The target is a Crp/Fnr family transcriptional regulator from Salinicoccus.

Target sequence: MFVEYLSSMKVFEALNKEEISAIAEIAYHKNIEKDTHLFHMGEGMTNVYFVVKGNMKIYLIDEEDREQIINFLAKNEMFPHHAILRSDPYLANALSTENSEVVFIDKGTLKV

Starting binder sequence: MSEKELRKLLKRIKEKASQVATRAIVDYLKAGDEEEREEVIDKKEKEMEELEREFEELIKEYVKDEELYEKLKEEMIIYLR

Structure prediction before any mutation:
Amino acid sequence: MFVEYLSSMKVFEALNKEEISAIAEIAYHKNIEKDTHLFHMGEGMTNVYFVVKGNMKIYLIDEEDREQIINFLAKNEMFPHHAILRSDPYLANALSTENSEVVFIDKGTLKV
Amino acid sequence: MSEKELRKLLKRIKEKASQVATRAIVDYLKAGDEEEREEVIDKKEKEMEELEREFEELIKEYVKDEELYEKLKEEMIIYLR
Repeated sequence: MFVEYLSSMKVFEALNKEEISAIAEIAYHKNIEKDTHLFHMGEGMTNVYFVVKGNMKIYLIDEEDREQIINFLAKNEMFPHHAILRSDPYLANALSTENSEVVFIDKGTLKV
Repeated sequence: MSEKELRKLLKRIKEKASQVATRAIVDYLKAGDEEEREEVIDKKEKEMEELEREFEELIKEYVKDEELYEKLKEEMIIYLR
């Protein structure tokens, strides 16, 4: 079931069955209530997230304390891309805009 | 190039970045030692840098509005860097 669930996600479409199973062994599913921050800019990057359902606002705060929306993450999108396997901070804020579901992988699990 | 074509190309670059990142995670899990894991990271970084350059070249070439250009460049940095 969790393997079938992951294998249905477009972001994993290039992975074979064994590779999907490897992700399934270290991945977690989480429900996120509307208006919940997944992370803030500057926080140590601990997780890579894959959106299963719902929507996340990716945004910055400008010099006048206003939100500058960079983009939204929706079903089948992931964040981050480049920095996850290094010790970089998150470069933006992420806030759920509706009740959402994510799959995530803890970076510490990857760095065994 | 049309705006529609540009948007498709930028979207494909972001899709390729997701594939590069996902492949790197899998390869990292399969790696047998720290040296192999570092090689996986280095390969991913090179591939992401190529995608970032491709993205930037497209917006430099085809985006005339300065405000839109700067917004797309910020997105590029946040997503690909």

None of these binders has been made or tested, and every structure and effect on binding described here is a prediction.

## Variant 1: L29→R

The L29→R variant is predicted to bind about as strongly as the starting design. In the binder's first helix, L29 rests against target A22, I26 and L110. Arginine keeps I26, reaches V112, and forms a salt bridge with target E25 and a hydrogen bond to the T109 backbone. These gains may offset the lost nonpolar contacts. The substitution is not kept.

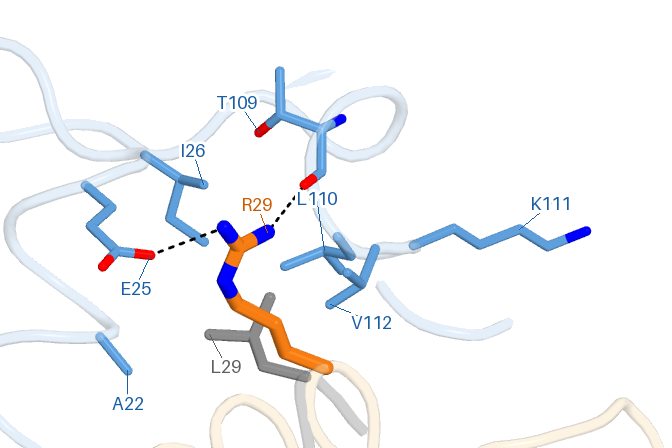
L29→R near target A22, E25, I26 and L110, with the old side chain gray, the new one orange and target residues blue. In every panel, a dashed line is a polar contact in that particular model; some don't hold up in repeat predictions, and the text doesn't count them.

## Variant 2: E45→I + M48→S + I78→E

As modelled, E45→I + M48→S + I78→E disfavors complex formation. In the second helix, position 45 trades a salt bridge with target R86 for contact with L85, and position 48 lets go of target H81 and H82. In the third, I78 lies among target L60, I70, F79 and A92, whereas glutamate retains only I70. A charge in that nonpolar patch is plausibly costly, but the three effects cannot be separated.

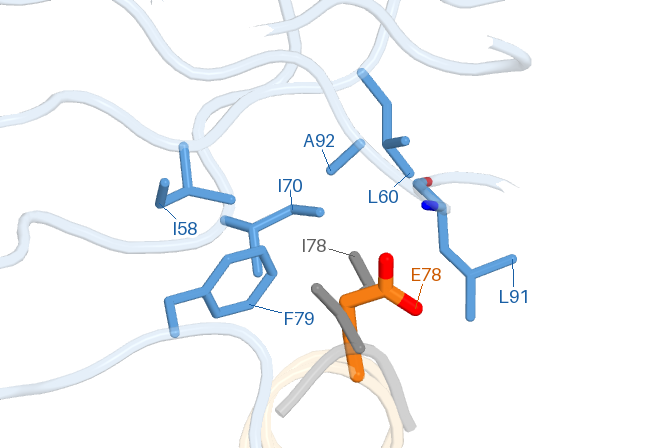
I78→E beside target L60, I70, F79 and A92.

## Variant 3: L29→Y + I78→M

The model estimates that L29→Y + I78→M leaves binding essentially unchanged. Tyrosine preserves the leucine's contacts and adds a hydrogen bond to target E25. Methionine holds target I70 and finds L91, but leaves L60, F79 and A92. Gain and loss may cancel, and the starting design stands.

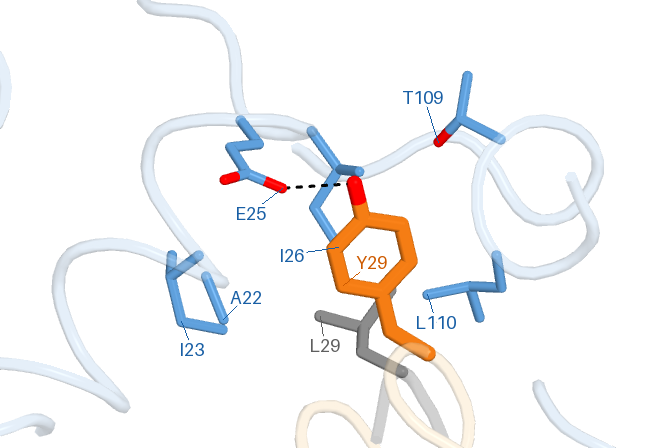
L29→Y beside target A22, E25, I26 and L110.

## Variant 4: K14→E

The prediction places K14→E level with the best design so far. Either side chain at this first-helix position only grazes target N71 and H81. Elsewhere, binder K11 gains a salt bridge with target E77, while binder E75 loses its hydrogen bond to N71. The charge reversal is not adopted.

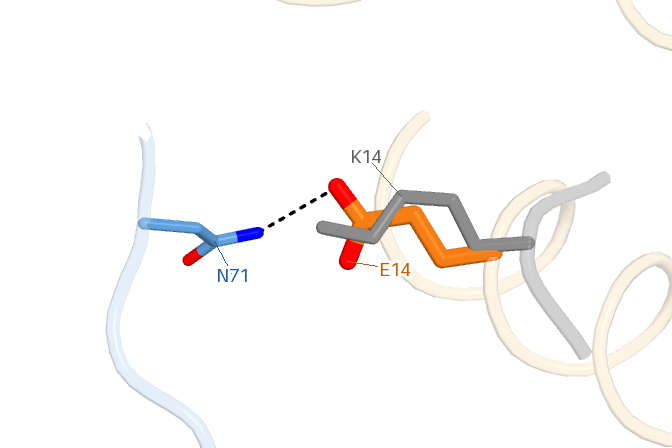
K14→E near target N71.

## Variant 5: I78→V

With I78→V, the binder is expected to grip the target about as tightly as before. The shorter valine still meets target I70 and F79 but no longer reaches L60 or A92. A smaller nonpolar group apparently suffices here, though isoleucine stays.

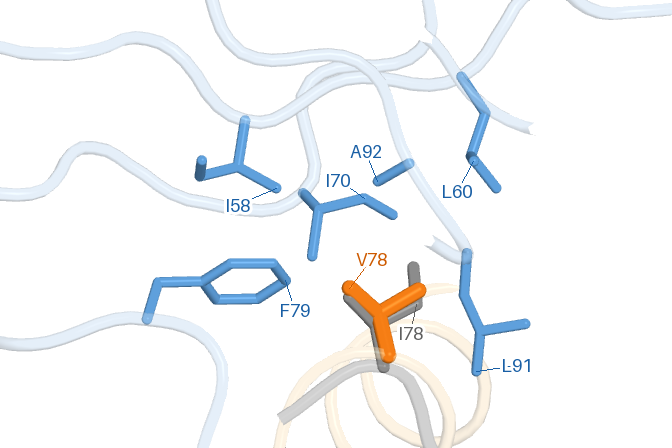
I78→V among target L60, I70, F79 and A92.

## Variant 6: A21→H + E45→R + E75→Y

Between the best design so far and A21→H + E45→R + E75→Y, the better predicted binder is the former, by a wide margin. Histidine keeps the alanine's contacts with target M78 and H81 and bonds to the H81 backbone, but neighboring binder A17 and S18 lose their links to H81. Position 45 gives up its salt bridge and now shares the charge of target R86. Tyrosine at 75 touches target I70 without the hydrogen bond to N71. Any of these could contribute.

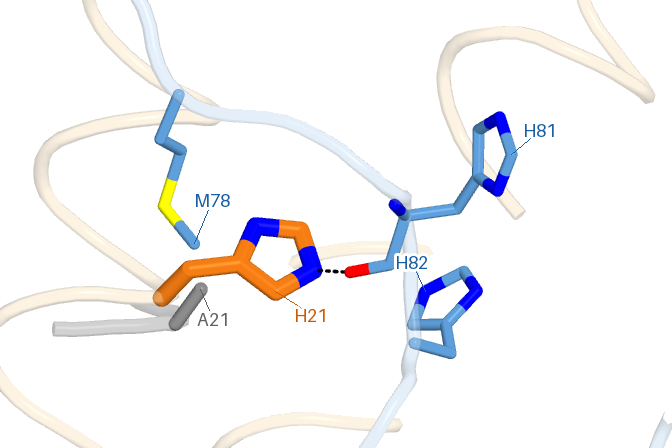
A21→H beside target M78, H81 and H82.

## Variant 7: R37→K + E45→P

The R37→K + E45→P variant is expected to match the best design so far in binding strength. Position 37, in the second helix, makes no lasting contact with either side chain. Proline forfeits the salt bridge to target R86 and merely brushes L85, which suggests that the bridge is dispensable. Neither substitution is retained.

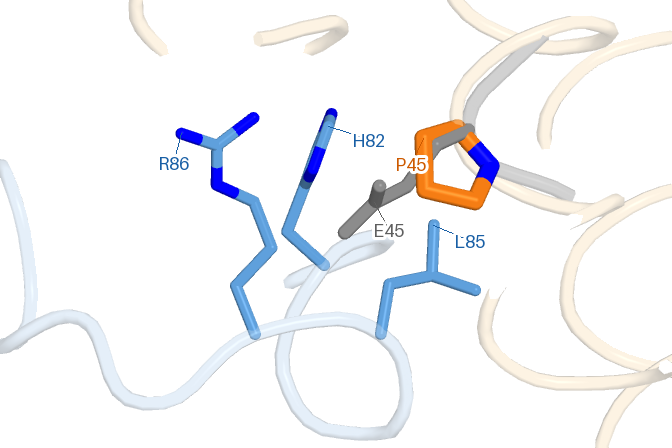
E45→P near target H82, L85 and R86.

## Variant 8: T22→V

T22→V is predicted to favor complex formation. In the first helix, T22 faces target F12 and L15. Valine has nearly the same shape, with a methyl in place of the hydroxyl, and it keeps both contacts while adding target F50. The gain plausibly comes from taking a polar group out of a hydrophobic pocket. This becomes the best design so far.

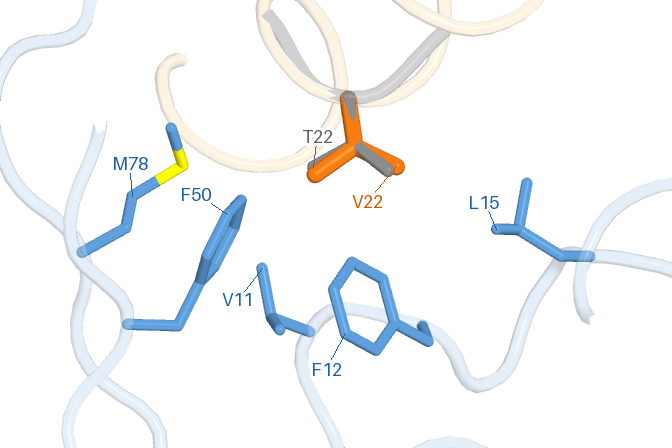
T22→V among target F12, L15 and F50.

## Variant 9: K30→F + K44→H

The model estimates that K30→F + K44→H boosts binding. At position 30 in the first helix, a salt bridge with target E19 gives way to a ring lying across E18, E19 and A22. In the second helix, K44 bonds to the target H82 backbone and touches L85; histidine instead bonds to the H81 backbone and nestles against H82 and I84. Both rings may cover the surface better than flexible lysines do. The pair is carried forward, with the credit undivided.

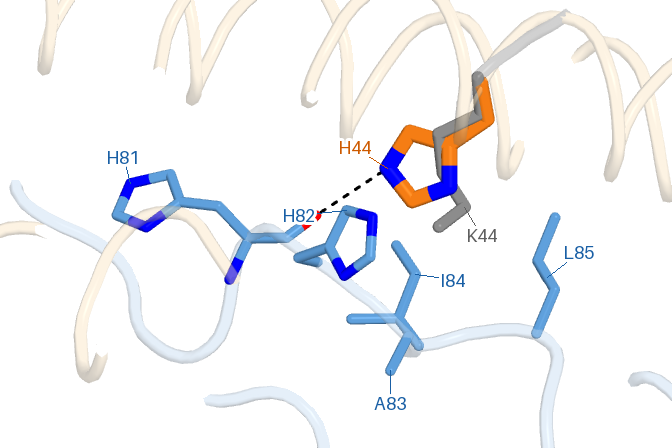
K44→H along the target loop from H81 to L85.

## Variant 10: E75→A + Y79→F

By prediction, E75→A + Y79→F sits level with the best design so far. Alanine keeps target I70 but loses the hydrogen bond to N71, which binder K14 now engages. Phenylalanine, also in the third helix, still meets target N71, L73 and F79, and its backbone still bonds to H81. The tyrosine hydroxyl therefore seems unnecessary. The variant is set aside.

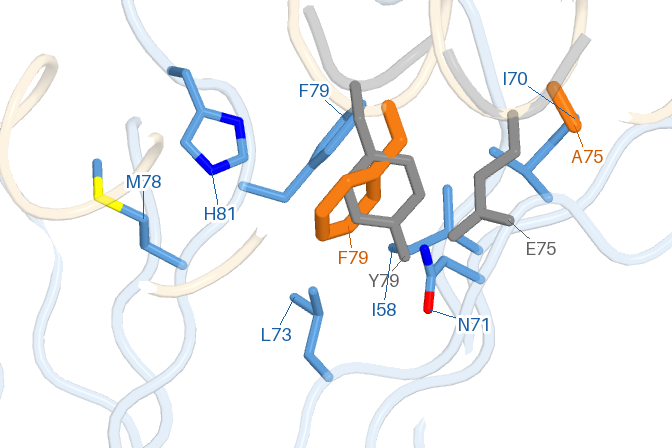
Y79→F and E75→A near target I70, N71, L73, F79 and H81.

## Variant 11: S18→W + V26→H

Once S18→W + V26→H is made, the binder is predicted to hold the target far more loosely. In the first helix, S18 touches target M78 and hydrogen-bonds to H81. Tryptophan loses that bond but spreads over V11, E77, M78 and H81. Histidine at 26 keeps target L15 and E19 but loses I23, and binder I25, L29 and F30 also shed contacts. The bulkier side chains may keep the helix from seating properly, though neither is tried alone.

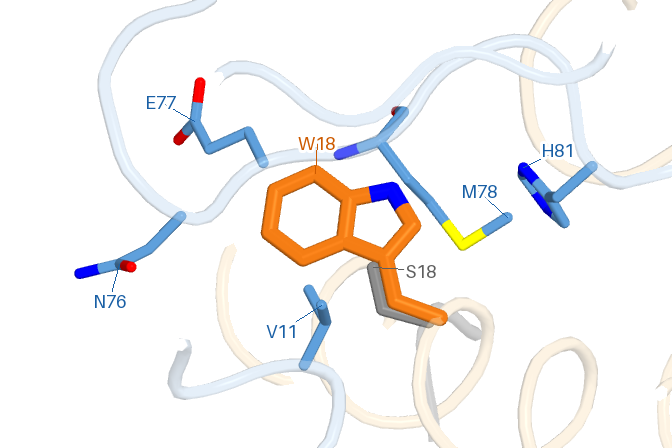
S18→W beside target V11, E77, M78 and H81.

## Variant 12: F30→G + E75→I

Of F30→G + E75→I and the best design so far, the variant is the weaker predicted binder. Glycine removes the ring from target E18, E19 and A22, and it also tends to destabilize helices. Isoleucine keeps target I70 but drops N71. Alanine at 75 drops N71 too, without evident cost in variant 10, so position 30 is the likelier cause.

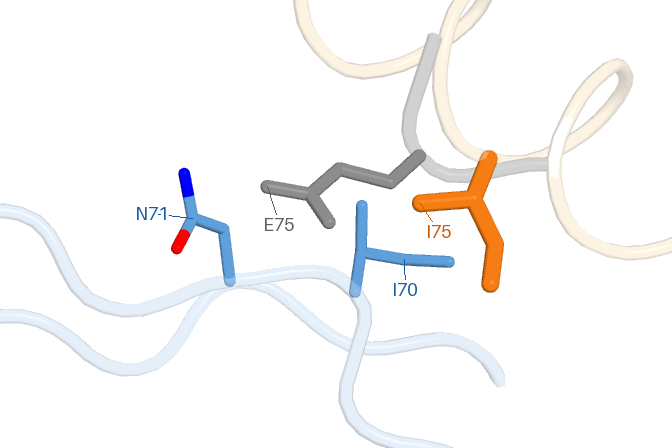
E75→I beside target I70 and N71.

## Variant 13: E45→A

The E45→A variant is predicted to bind as well as the best design so far. Alanine breaks the salt bridge with target R86 and offers no contact in return. This isolates what variant 7 suggests: the bridge adds little, perhaps because water competes for both charges. Glutamate remains.

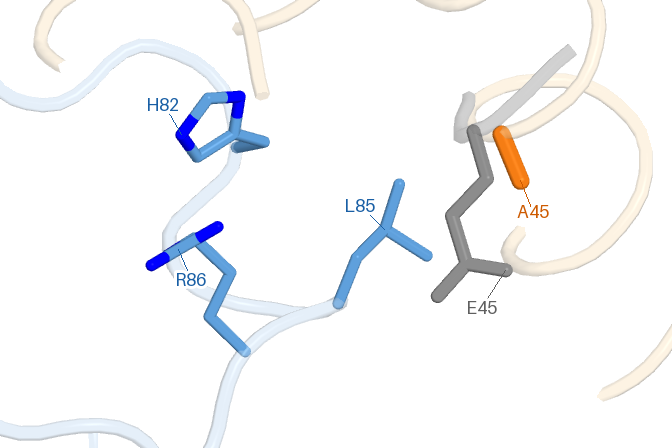
E45→A near target H82, L85 and R86.

## Variant 14: V22→I

V22→I is expected to leave complex formation unaffected. Isoleucine retains target F12, L15 and F50 and extends to V11 and M78. The pocket seems to accept the extra carbon without rewarding it, so valine stays.

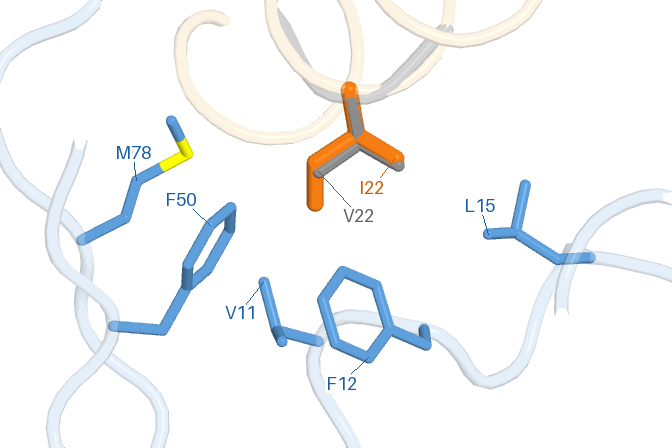
V22→I among target V11, F12, L15, F50 and M78.

## Variant 15: K14→E

The model estimates that K14→E, made in the present background, diminishes binding. Position 14 again only skims target N71 and H81. Binder E74 loses target L60 and I70, and binder E75 loses its bond to N71. Repulsion from target E77 is conceivable, but the contacts are much like those of variant 4 and do not clearly explain the different outcome.

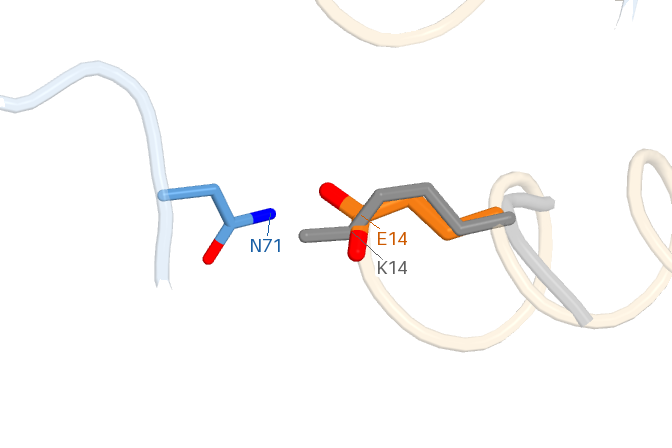
K14→E beside target N71.

## Variant 16: A21→M + A24→Y

The calculation puts A21→M + A24→Y on a par with the best design so far. Methionine adds target V48 to the alanine's M78 and H81. Tyrosine, a turn along the helix, goes well beyond the alanine's faint touch on target L85, lying against L85 and L110 and bonding to the L110 backbone. However, binder I25, Y28 and L29 lose target I84, L85 and L110, respectively. The larger residues seem to displace existing contacts, and both alanines stay.

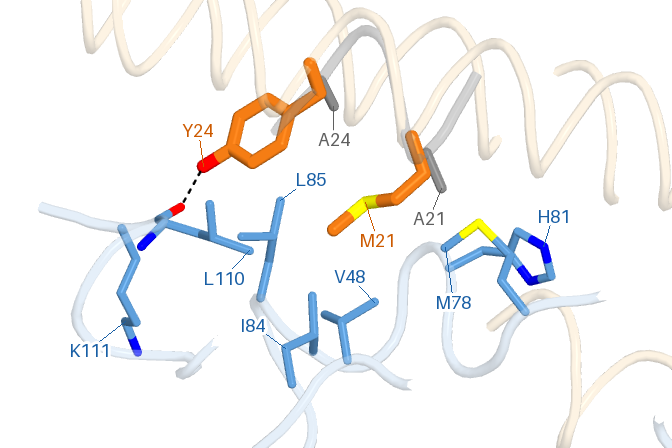
A21→M and A24→Y near target V48, M78, H81, L85 and L110.

## Variant 17: D42→Q

After D42→Q, the binder should hold the target about as firmly as before, according to the model. In the second helix, D42 forms a salt bridge with target R86, while glutamine finds no stable partner. As at position 45, this charge pair appears expendable. The substitution is not taken up.

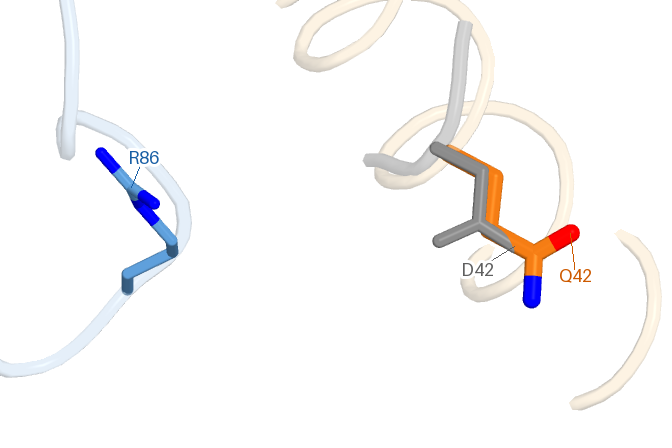
D42→Q near target R86.

## Variant 18: E38→Q + H44→Y

Between E38→Q + H44→Y and the best design so far, neither is predicted to bind better. Glutamine removes another second-helix salt bridge to target R86. Tyrosine preserves the histidine's contacts with target H81, H82 and I84 and adds hydrogen bonds to the A83 and I84 backbone. Either ring appears to suit this loop, although opposing effects could cancel. The design keeps E38 and H44.

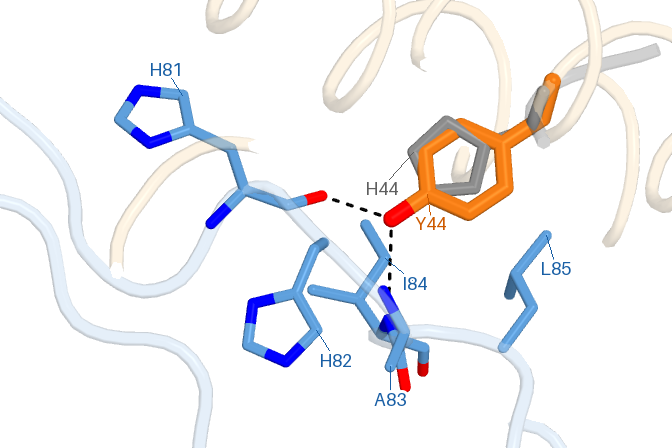
H44→Y beside target H81, H82, A83 and I84.

## Variant 19: I13→V + I25→L + R81→S

The I13→V + I25→L + R81→S variant is predicted to bind more strongly than the best design so far. Position 13, in the first helix, stays off the target. Leucine at 25 keeps target I84 and L110 and exchanges I105 for I23. At the binder's C-terminus, R81 has a backbone hydrogen bond to target H82; serine pairs its backbone with those of H82 and A83 and touches L91. A better nonpolar fit or a better-seated terminus could explain the gain. All three substitutions are kept.

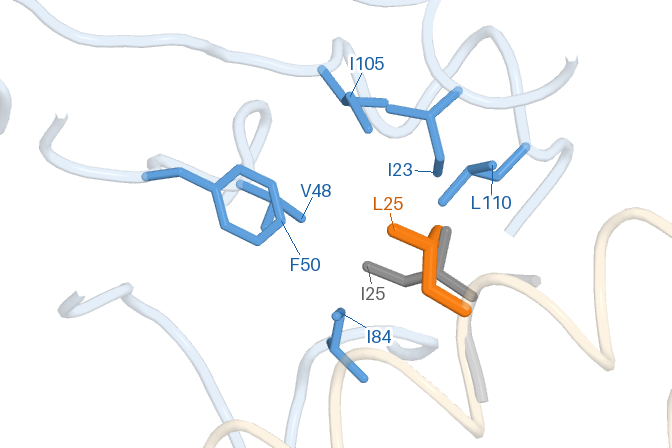
I25→L among target I23, I84, I105 and L110.

## The resulting design

Variant 19 is the best overall, with a confidently modelled interface and much stronger predicted binding than the starting design. It carries I13→V + T22→V + I25→L + K30→F + K44→H + R81→S.

Final binder sequence: MSEKELRKLLKRVKEKASQVAVRALVDYLFAGDEEEREEVIDKHEKEMEELEREFEELIKEYVKDEELYEKLKEEMIIYLS

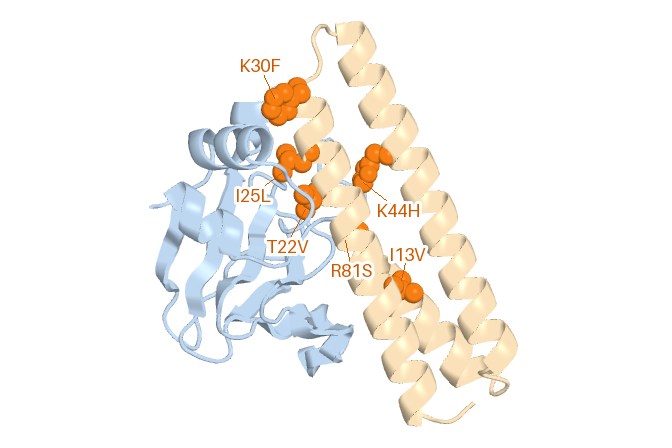
The final complex, with the target pale blue, the binder pale orange and side chains that differ from the start as orange spheres.

## What this target wants

The predictions favor a largely nonpolar face on the binder's first helix. The clearest case is position 22, where valine or isoleucine suits target F12, L15 and F50. The best design surrounds it with L25, V26, Y28 and L29, which cover target L15, I23, I26, L85 and L110, and places F30 over target E18, E19 and A22.

The target's H81 to L85 loop is the other focus. It appears to suit a hydrogen-bonding ring at binder position 44, histidine or tyrosine, with M48 alongside and backbone hydrogen bonds from the binder's C-terminus. On the third helix, the predictions accept a nonpolar residue at 78 against target I70 and either aromatic ring tried at 79 against target L73 and H81.

Individual salt bridges to target R86 bring little predicted benefit, and extra contacts alone are no promise of improvement. The predictions argue against glutamate at binder position 14 in the improved design and, most strongly, against the combinations S18→W + V26→H and A21→H + E45→R + E75→Y. Glycine at 30, serine at 48 and a charge at 78 are also best avoided, although each is seen only alongside other substitutions.